# Editing a two-helix minibinder against a Flavobacteriaceae helix-turn-helix protein

The binder covers a mixed surface on its target, a helix-turn-helix protein from Flavobacteriaceae. Leucines and isoleucines form a hydrophobic patch beside an aromatic loop, and a helix near the C-terminus presents valines among charged side chains. The binder lays two helices across all three.

Target sequence: MTDTTIEKLLATIGKRIQKHRLEIGLQPEDIAEMTGLTAPTIRNIENGKETYFSNFIAVCLAINIHPKEVLDISISIKPLFELSLPRKEKTRLTPRIDSFLETDFFNIERTANDVVEELAAIYKIQTKTSVVSVILKRKVEESALKIRKKGRLNFYKKK

Starting binder, 66 residues: MSERERRRRELERELREARRNFQEFGDFFNYLEDQGGSEQLIRIVIAFIEHYFARIQATRAALEEL

Structure prediction before any mutation:
């Protein structure tokens, strides 16, 4: 699911950048000069090769387009789940999940669904496991949690 | 330089690159959490974050086998 999808997304992103560059009459060399990147790097980005997100941002700024415009790619999903970050300002998830790290909650192994249920119970927040999972994985990379995979489930525990 | 040492250096580079992009896309996710984003955009950003996390885990595993 992930590698083929990412390759298609990168290809679409590259084509959008190239189209915008051509519309404003710039060469890859012009963008390289403006960004401090190399012309081969610019051409690679346009051809759908992976790059650092910061390089992508710099190119977007050089061609005067917001990164979110380039990344907002229409995909067909069926059935459509509501994937929501909190739509209200009061529903930021990261600080709430951080509060659980301050308690005994993560002293035993927890799944992303366990966290979804706790957010609902404590903070009355409705969210999805896909959103929570990203936050937990960031906590793993920050060394606040450790992760154990068993089958299709990830289990998180305080490090 | 041996083949094992060349492989180790390649994996270490892959790990650094994957960790950097995981962090940078994660920072953009935080930005969207604060500023809002379409459901479509958020789904795309999550897909990139998941991709780089999987690469980090796979690369760490490969390094441990050397």
């Amino acid at each position: 699911m992930t590698d083929t999808t990412i390759e298609k997304l990168l290809a679409t992103i590259g084509k959008r950048i190239q189209k915008h560059r051509l519309e404003i009459g710039l060469q890859p060399e012009d963008i390289a000069e403006m960004t401090g990147l190399t012309a081969p790097t610019i051409r690679n980005i346009e051809n759908g090769k992976e790059t650092y997100f910061s390089n992508f941002i710099a190119v977007c700024l050089a061609i005067n387009i917001h990164p979110k415009e380039v990344l907002d790619i229409s995909i067909s999903i069926k059935p459509l789940f509501e994937l929501s970050l909190p739509r209200k300002e009061k529903t930021r998830l990261t600080p709430r999940i951080d509060s659980f790290l301050e308690t005994d909650f993560f002293n035993i192994e927890r799944t992303a669904n366990d966290v979804v249920e706790e957010l609902a119970a404590i903070y009355k927040i409705q969210t999805k496991t896909s959103v929570v999972s990203v936050i937990l994985k960031r906590k793993v990379e920050e060394s606040a949690l450790k992760i154990r995979k068993k089958g299709r489930l990830n289990f998180y525990k305080k490090k | 330089m041996s083949e094992r040492e060349r492989r180790r250096r390649e994996l270490e580079r892959e790990l650094r690159e994957a960790r950097r992009n995981f962090q940078e896309f994660g920072d953009f996710f935080n930005y969207l959490e604060d500023q809002g984003g379409s459901e479509q955009l958020i789904r795309i950003v999550i897909a990139f974050i998941e991709h780089y996390f999987a690469r980090i885990q796979a690369t760490r595993a490969a390094l441990e086998e050397l």

Nothing here has been tested at the bench: the structures and all changes in binding are model predictions. Each design is made from, and compared with, the best sequence so far, called the parent sequence. Edits always refer to binder residues.

## Design 1: N21->E + I46->D

In the binder's first helix, N21 hydrogen-bonds to the backbone of target T51 and F53 and rests against target Y52. In the second, I46 lies on target V131 and V134.

The pair brings a large predicted loss, and the model cannot place the binder reliably. Glutamate lacks asparagine's hydrogen-bond donor, while aspartate puts a charge against nonpolar valines. Either could be responsible.

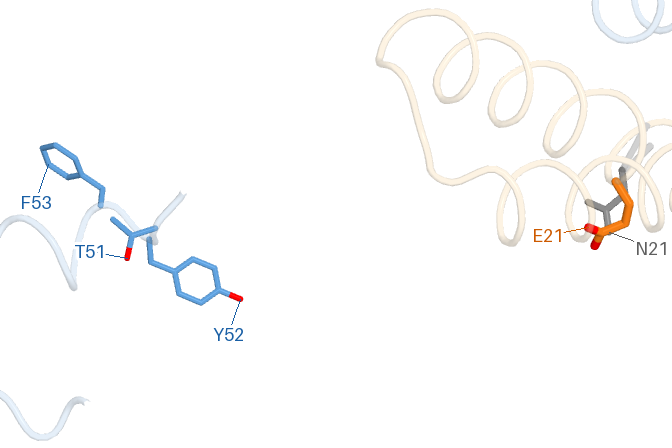
N21->E beside target T51, Y52 and F53, with the old side chain gray, the new one orange and target residues blue. Dashes in these pictures mark polar contacts in a single prediction; a bond that most other predictions lack is treated as absent in the text.

## Design 2: D27->L + R55->E

Both original residues form salt bridges, D27 from the first helix to target R138, and R55 from the second to target E50.

The modelled interaction gets weaker, and the binder's position becomes uncertain. Neither replacement can keep its bridge, and glutamate at 55 would face a like charge. That repulsion is a plausible cause, though the edits are not separated.

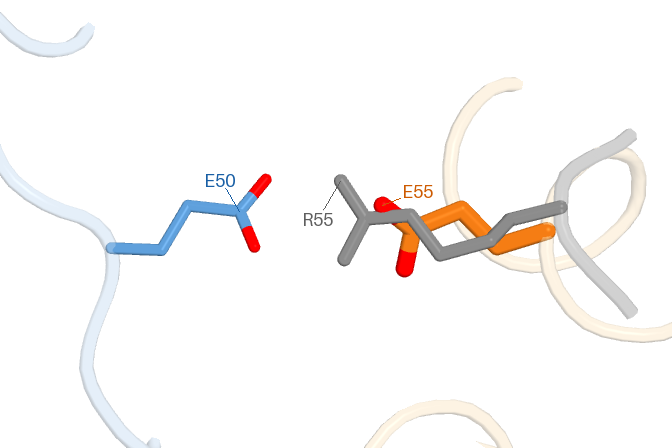
R55->E beside target E50.

## Design 3: E24->G + G26->S

These edits sit in the first helix. E24 leans on target F53 and S54, hydrogen-bonding to their backbone and to the serine side chain. The backbone of G26 bonds to target R138.

The result is a predicted gain. G24 only grazes target F53, and S26 only grazes R138, but binder E17 and R20 gain hydrogen bonds to target Y52, and binder F28 reaches target P67. The helix may settle better despite giving up several hydrogen bonds. Both edits are carried forward, with neither credited alone.

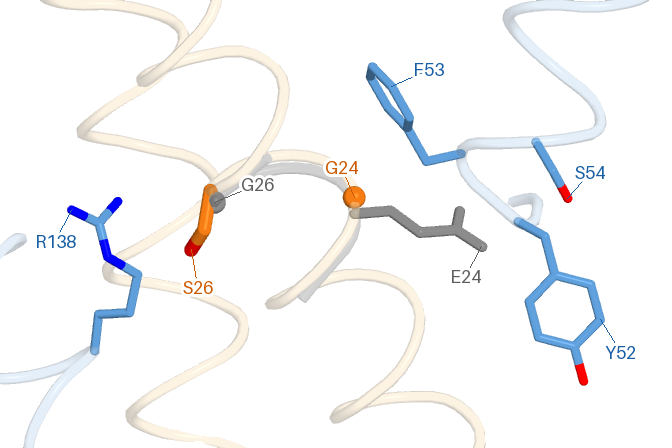
E24->G + G26->S with target Y52, F53, S54 and R138.

## Design 4: N21->P

This time N21, with its bonds to the backbone of target T51 and F53, changes alone.

Proline is predicted to be severely damaging. It makes no lasting contact, the binder moves, and binder E17 and R20 lose their bonds to target Y52. Proline cannot donate hydrogen bonds and tends to kink a helix, so both missing bonds and distortion probably contribute.

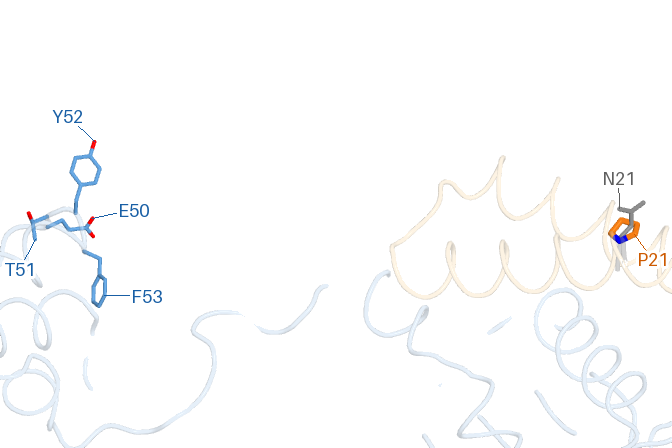
N21->P near target E50, T51, Y52 and F53.

## Design 5: I44->V + Q57->L

In the second helix, I44 nestles against target L9, I73 and I75, while Q57 just brushes target E141 and I147.

Together the edits strengthen the modelled interaction. V44 keeps the hydrophobic partners and adds target L71, whereas L57 has no consistent partner. A smaller side chain may seat the helix more snugly, but leucine's preference for helices could also help. Both edits join the parent sequence.

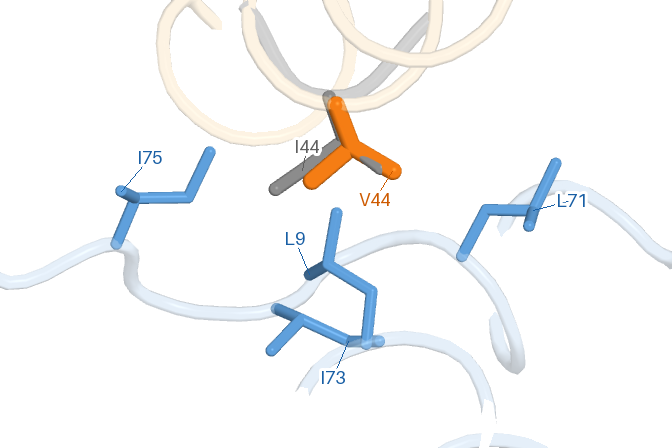
I44->V among target L9, L71, I73 and I75.

## Design 6: E33->L

Near the end of the first helix, E33 forms a salt bridge with target R92 and a hydrogen bond to the backbone of target L93.

The edit is predicted to be tolerated, without benefit, and is not kept. L33 meets target L85 instead, and binder F29 picks up target V131. Nonpolar contact seems to compensate for the lost polar bonds.

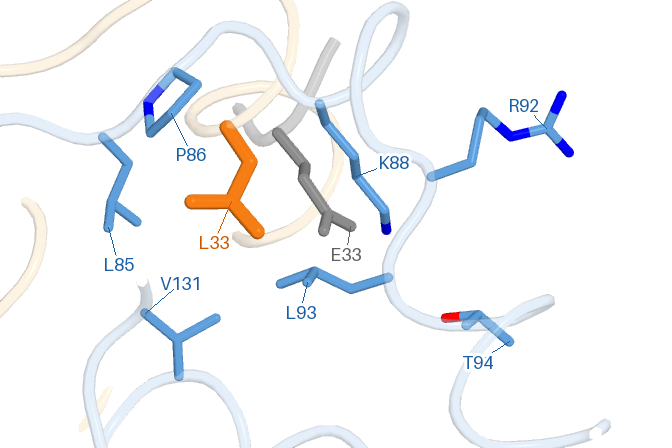
E33->L near target L85, R92, L93 and V131.

## Design 7: E50->N

The binder's E50, in the second helix, lies along target K137 and pairs with its charge.

Predicted binding holds level, so the parent sequence stays. N50 hydrogen-bonds to the same lysine, suggesting that a neutral polar partner is enough here.

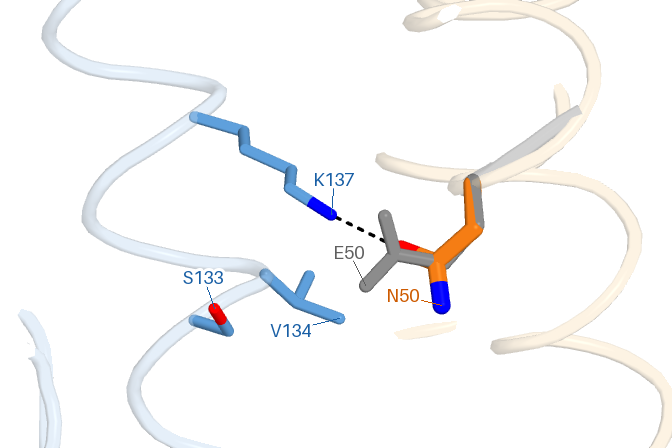
E50->N with target S133, V134 and K137.

## Design 8: I56->Y

I56, further along the second helix, touches target E141.

The model predicts neither gain nor loss. Y56 still touches that glutamate. Binder Q23 gains a hydrogen bond to it, while binder R60 loses its salt bridge. The ring appears to redistribute contacts without improving them, and is left behind.

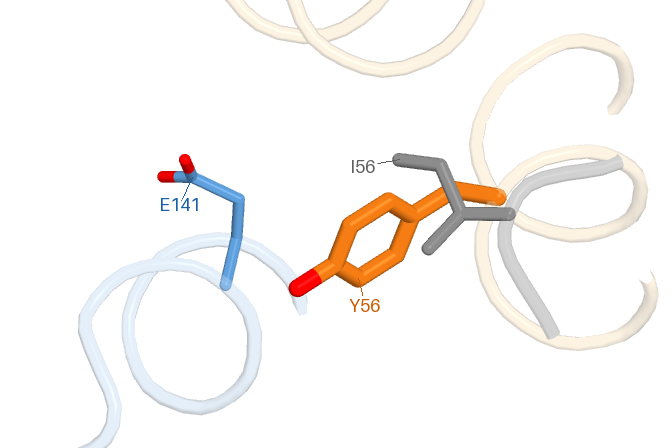
I56->Y beside target E141.

## Design 9: E33->W

The parent sequence still has E33, bonded to target R92 and the L93 backbone.

Tryptophan leaves the modelled interaction essentially unchanged and is not adopted. It lies against target K90 and V131, while binder S38 and Q40 lose hydrogen bonds to target D72. With leucine also tolerated, position 33 looks permissive.

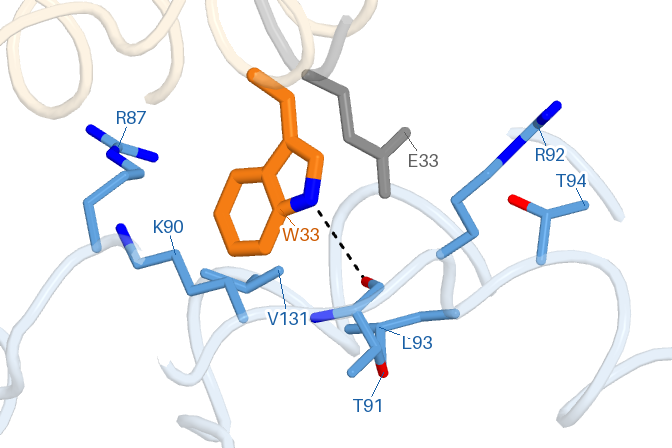
E33->W near target K90, R92, L93 and V131.

## Design 10: E17->S + V44->H

E17, in the first helix, rests on target Y52 and hydrogen-bonds to it. V44 sits among target L9, L71, I73 and I75.

A large predicted loss follows, with no dependable placement of the binder. Histidine probably fits poorly in a hydrophobic site that accepts valine and isoleucine. Serine also offers the tyrosine less surface, so the blame cannot be assigned to one edit.

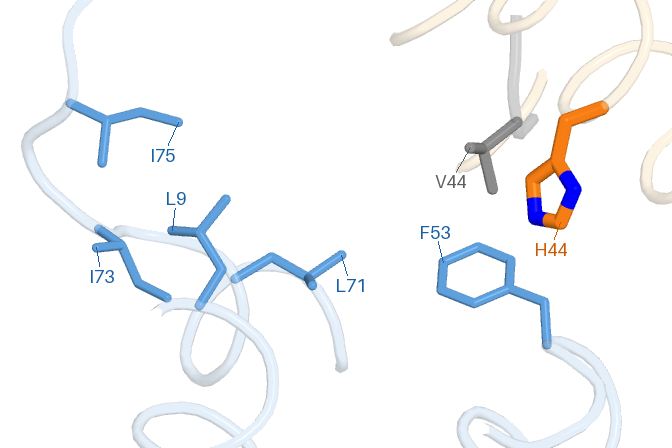
V44->H among target L9, F53, L71, I73 and I75.

## Design 11: R19->H

R19 reaches from the first helix to form a salt bridge with target E141.

Histidine is predicted to be tolerated, and the parent sequence stands. H19 makes only glancing contact with the glutamate, while the backbone of binder S26 gains a bond to target R138. This bridge seems dispensable, perhaps because it is exposed to water.

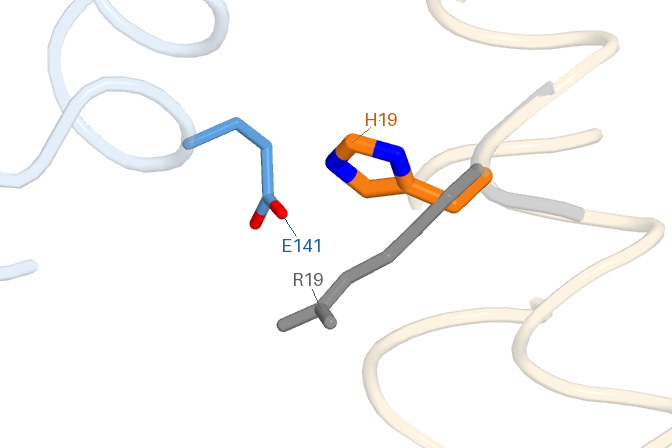
R19->H beside target E141.

## Design 12: G24->K

G24 has no side chain and only skims target F53.

With lysine, the modelled interaction gets much weaker. K24 finds no stable partner, the binder shifts, and binder E17, R20 and N21 lose their packing against target Y52. Size alone is an incomplete explanation, since glutamate fitted here in the starting binder. A positive charge may be ill suited to the backbone and serine groups that glutamate bonded to.

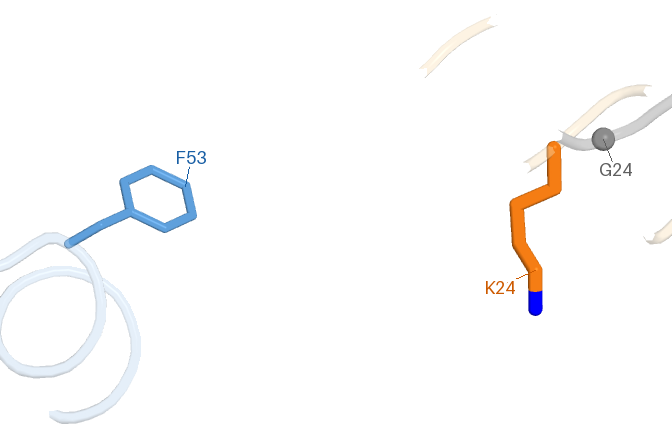
G24->K beside target F53.

## Design 13: L41->Q

Early in the second helix, L41 contacts target K68, L71 and D72.

Glutamine is predicted to be advantageous and is carried forward. Q41 gives up L71 but stays against K68 and D72, and hydrogen-bonds to the K68 backbone. Binder L32 also comes to rest on that lysine. Although some contacts elsewhere disappear, an amide probably suits this charged rim of the hydrophobic patch better than leucine does.

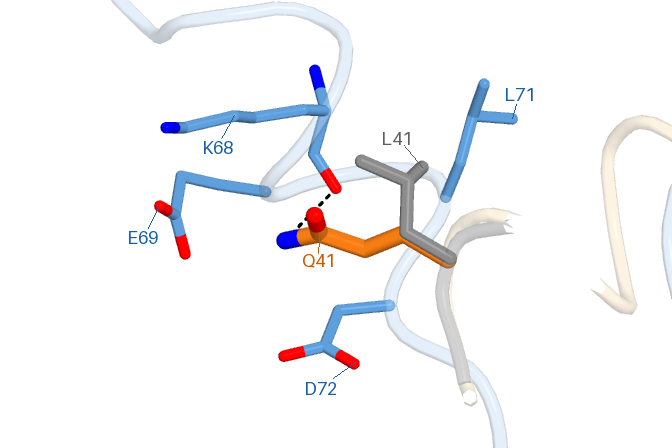
L41->Q with target K68, E69, L71 and D72.

## Design 14: E17->L

Here E17 changes alone, putting its packing and hydrogen bond with target Y52 to the test.

The modelled interaction gets stronger, and leucine enters the parent sequence. L17 lies against target E50 and Y52. Binder N21 adds contact with target F53, and binder D27 forms its bridge to R138 again. Covering the tyrosine ring seems to be worth more than the hydrogen bond, and removing a negative charge near target E50 may help too.

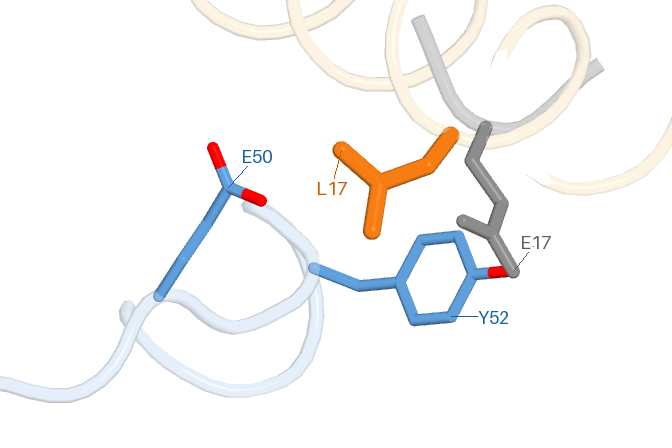
E17->L against target E50 and Y52.

## Design 15: E39->Q + I49->V

E39, at the start of the second helix, has no regular partner in the parent sequence. I49 rests on target V134.

The pair makes no appreciable difference to predicted binding and is dropped. Q39 hydrogen-bonds to target K128, and V49 retains V134. These conservative edits may each matter little, or their effects may cancel.

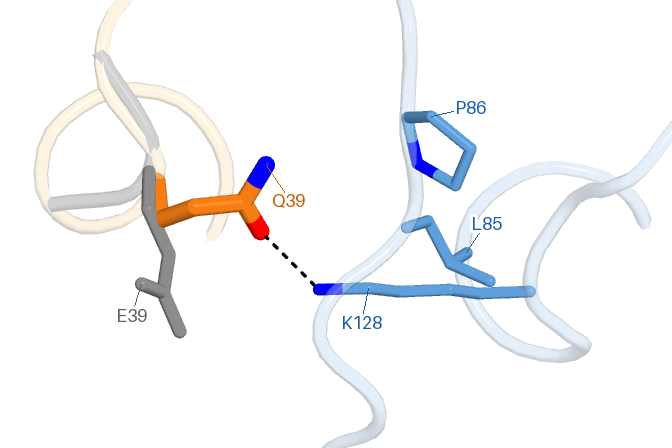
E39->Q near target L85, P86 and K128.

## Design 16: D27->N

D27 forms a salt bridge with target R138, and asparagine offers a similar shape without the charge.

The edit is predicted to be neutral and is not retained. N27 keeps only faint contact with the arginine. The bridge therefore seems optional, which points the loss in design 2 toward R55->E, although leucine at 27 is never tested alone.

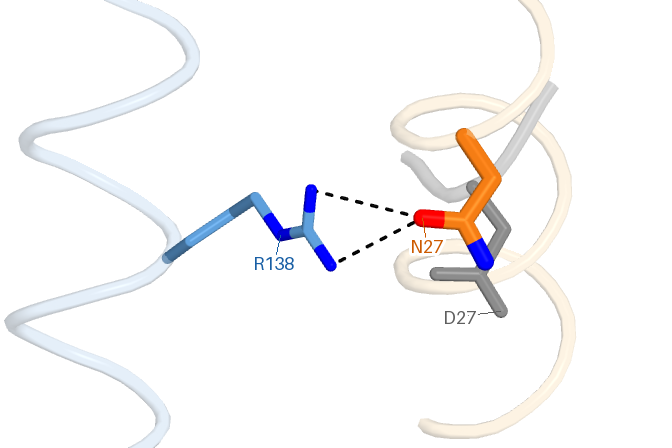
D27->N beside target R138.

## Design 17: R43->H

R43, in the second helix, lies across target I75 and I77.

No clear gain or loss is predicted, and arginine stays. H43 keeps only I77. Binder S38 gains a hydrogen bond to target D72 as binder Q40 loses its bond to that residue's backbone, so the changes plausibly balance.

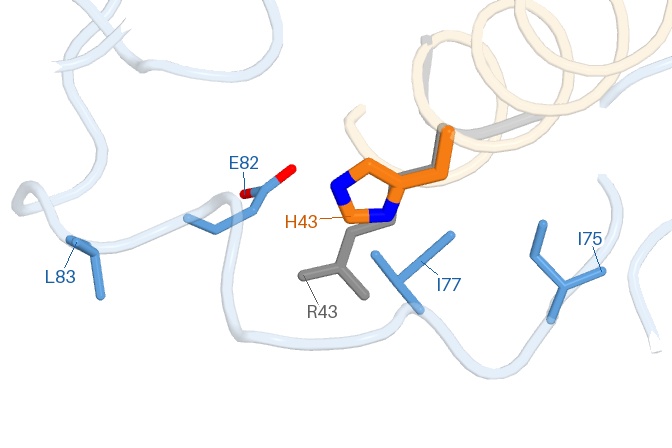
R43->H near target I75, I77, E82 and L83.

## The resulting binder

The best sequence is design 14, which carries E17->L + E24->G + G26->S + L41->Q + I44->V + Q57->L. It shows a large predicted gain over the starting binder, and its interface is modelled with confidence.

Final sequence: MSERERRRRELERELRLARRNFQGFSDFFNYLEDQGGSEQQIRVVIAFIEHYFARILATRAALEEL

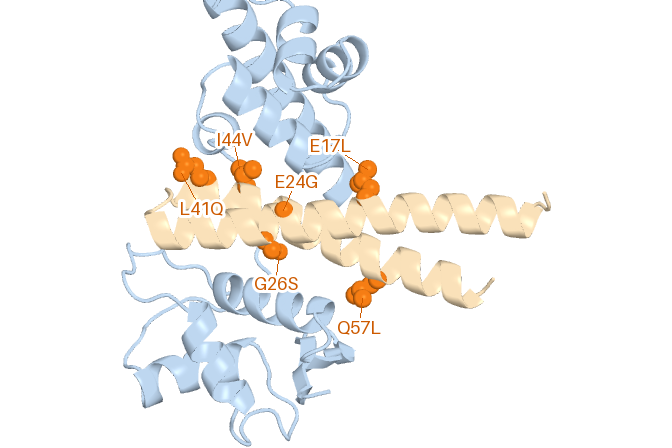
The whole final complex, with the target pale blue, the binder pale orange and side chains that differ from the start as orange spheres.

## What this target wants from a binder

At the target's T51–F53 stretch, the predictions favor asparagine at binder position 21 to bond with the backbone, and leucine at 17 to cover Y52. Glycine at 24 is favored when paired with serine at 26.

On the hydrophobic patch, they favor a compact aliphatic residue at binder 44, facing target L9, L71 and I73, and glutamine at 41 for the polar rim. Binder I46 and I49 cover target V134. The binder's phenylalanines at 22, 25, 28, 29, 48 and 53 also line the interface, though none is tested by an edit.

The salt bridges from binder 19, 27, 33 and 50 each appear replaceable. Binder R55, facing target E50, is more prudently kept positive.

The predictions argue against proline at binder 21 and lysine at 24. Glutamate at 21 or 55, aspartate at 46, histidine at 44, serine at 17 and leucine at 27 are also suspect, but each appears only in a damaging pair of edits.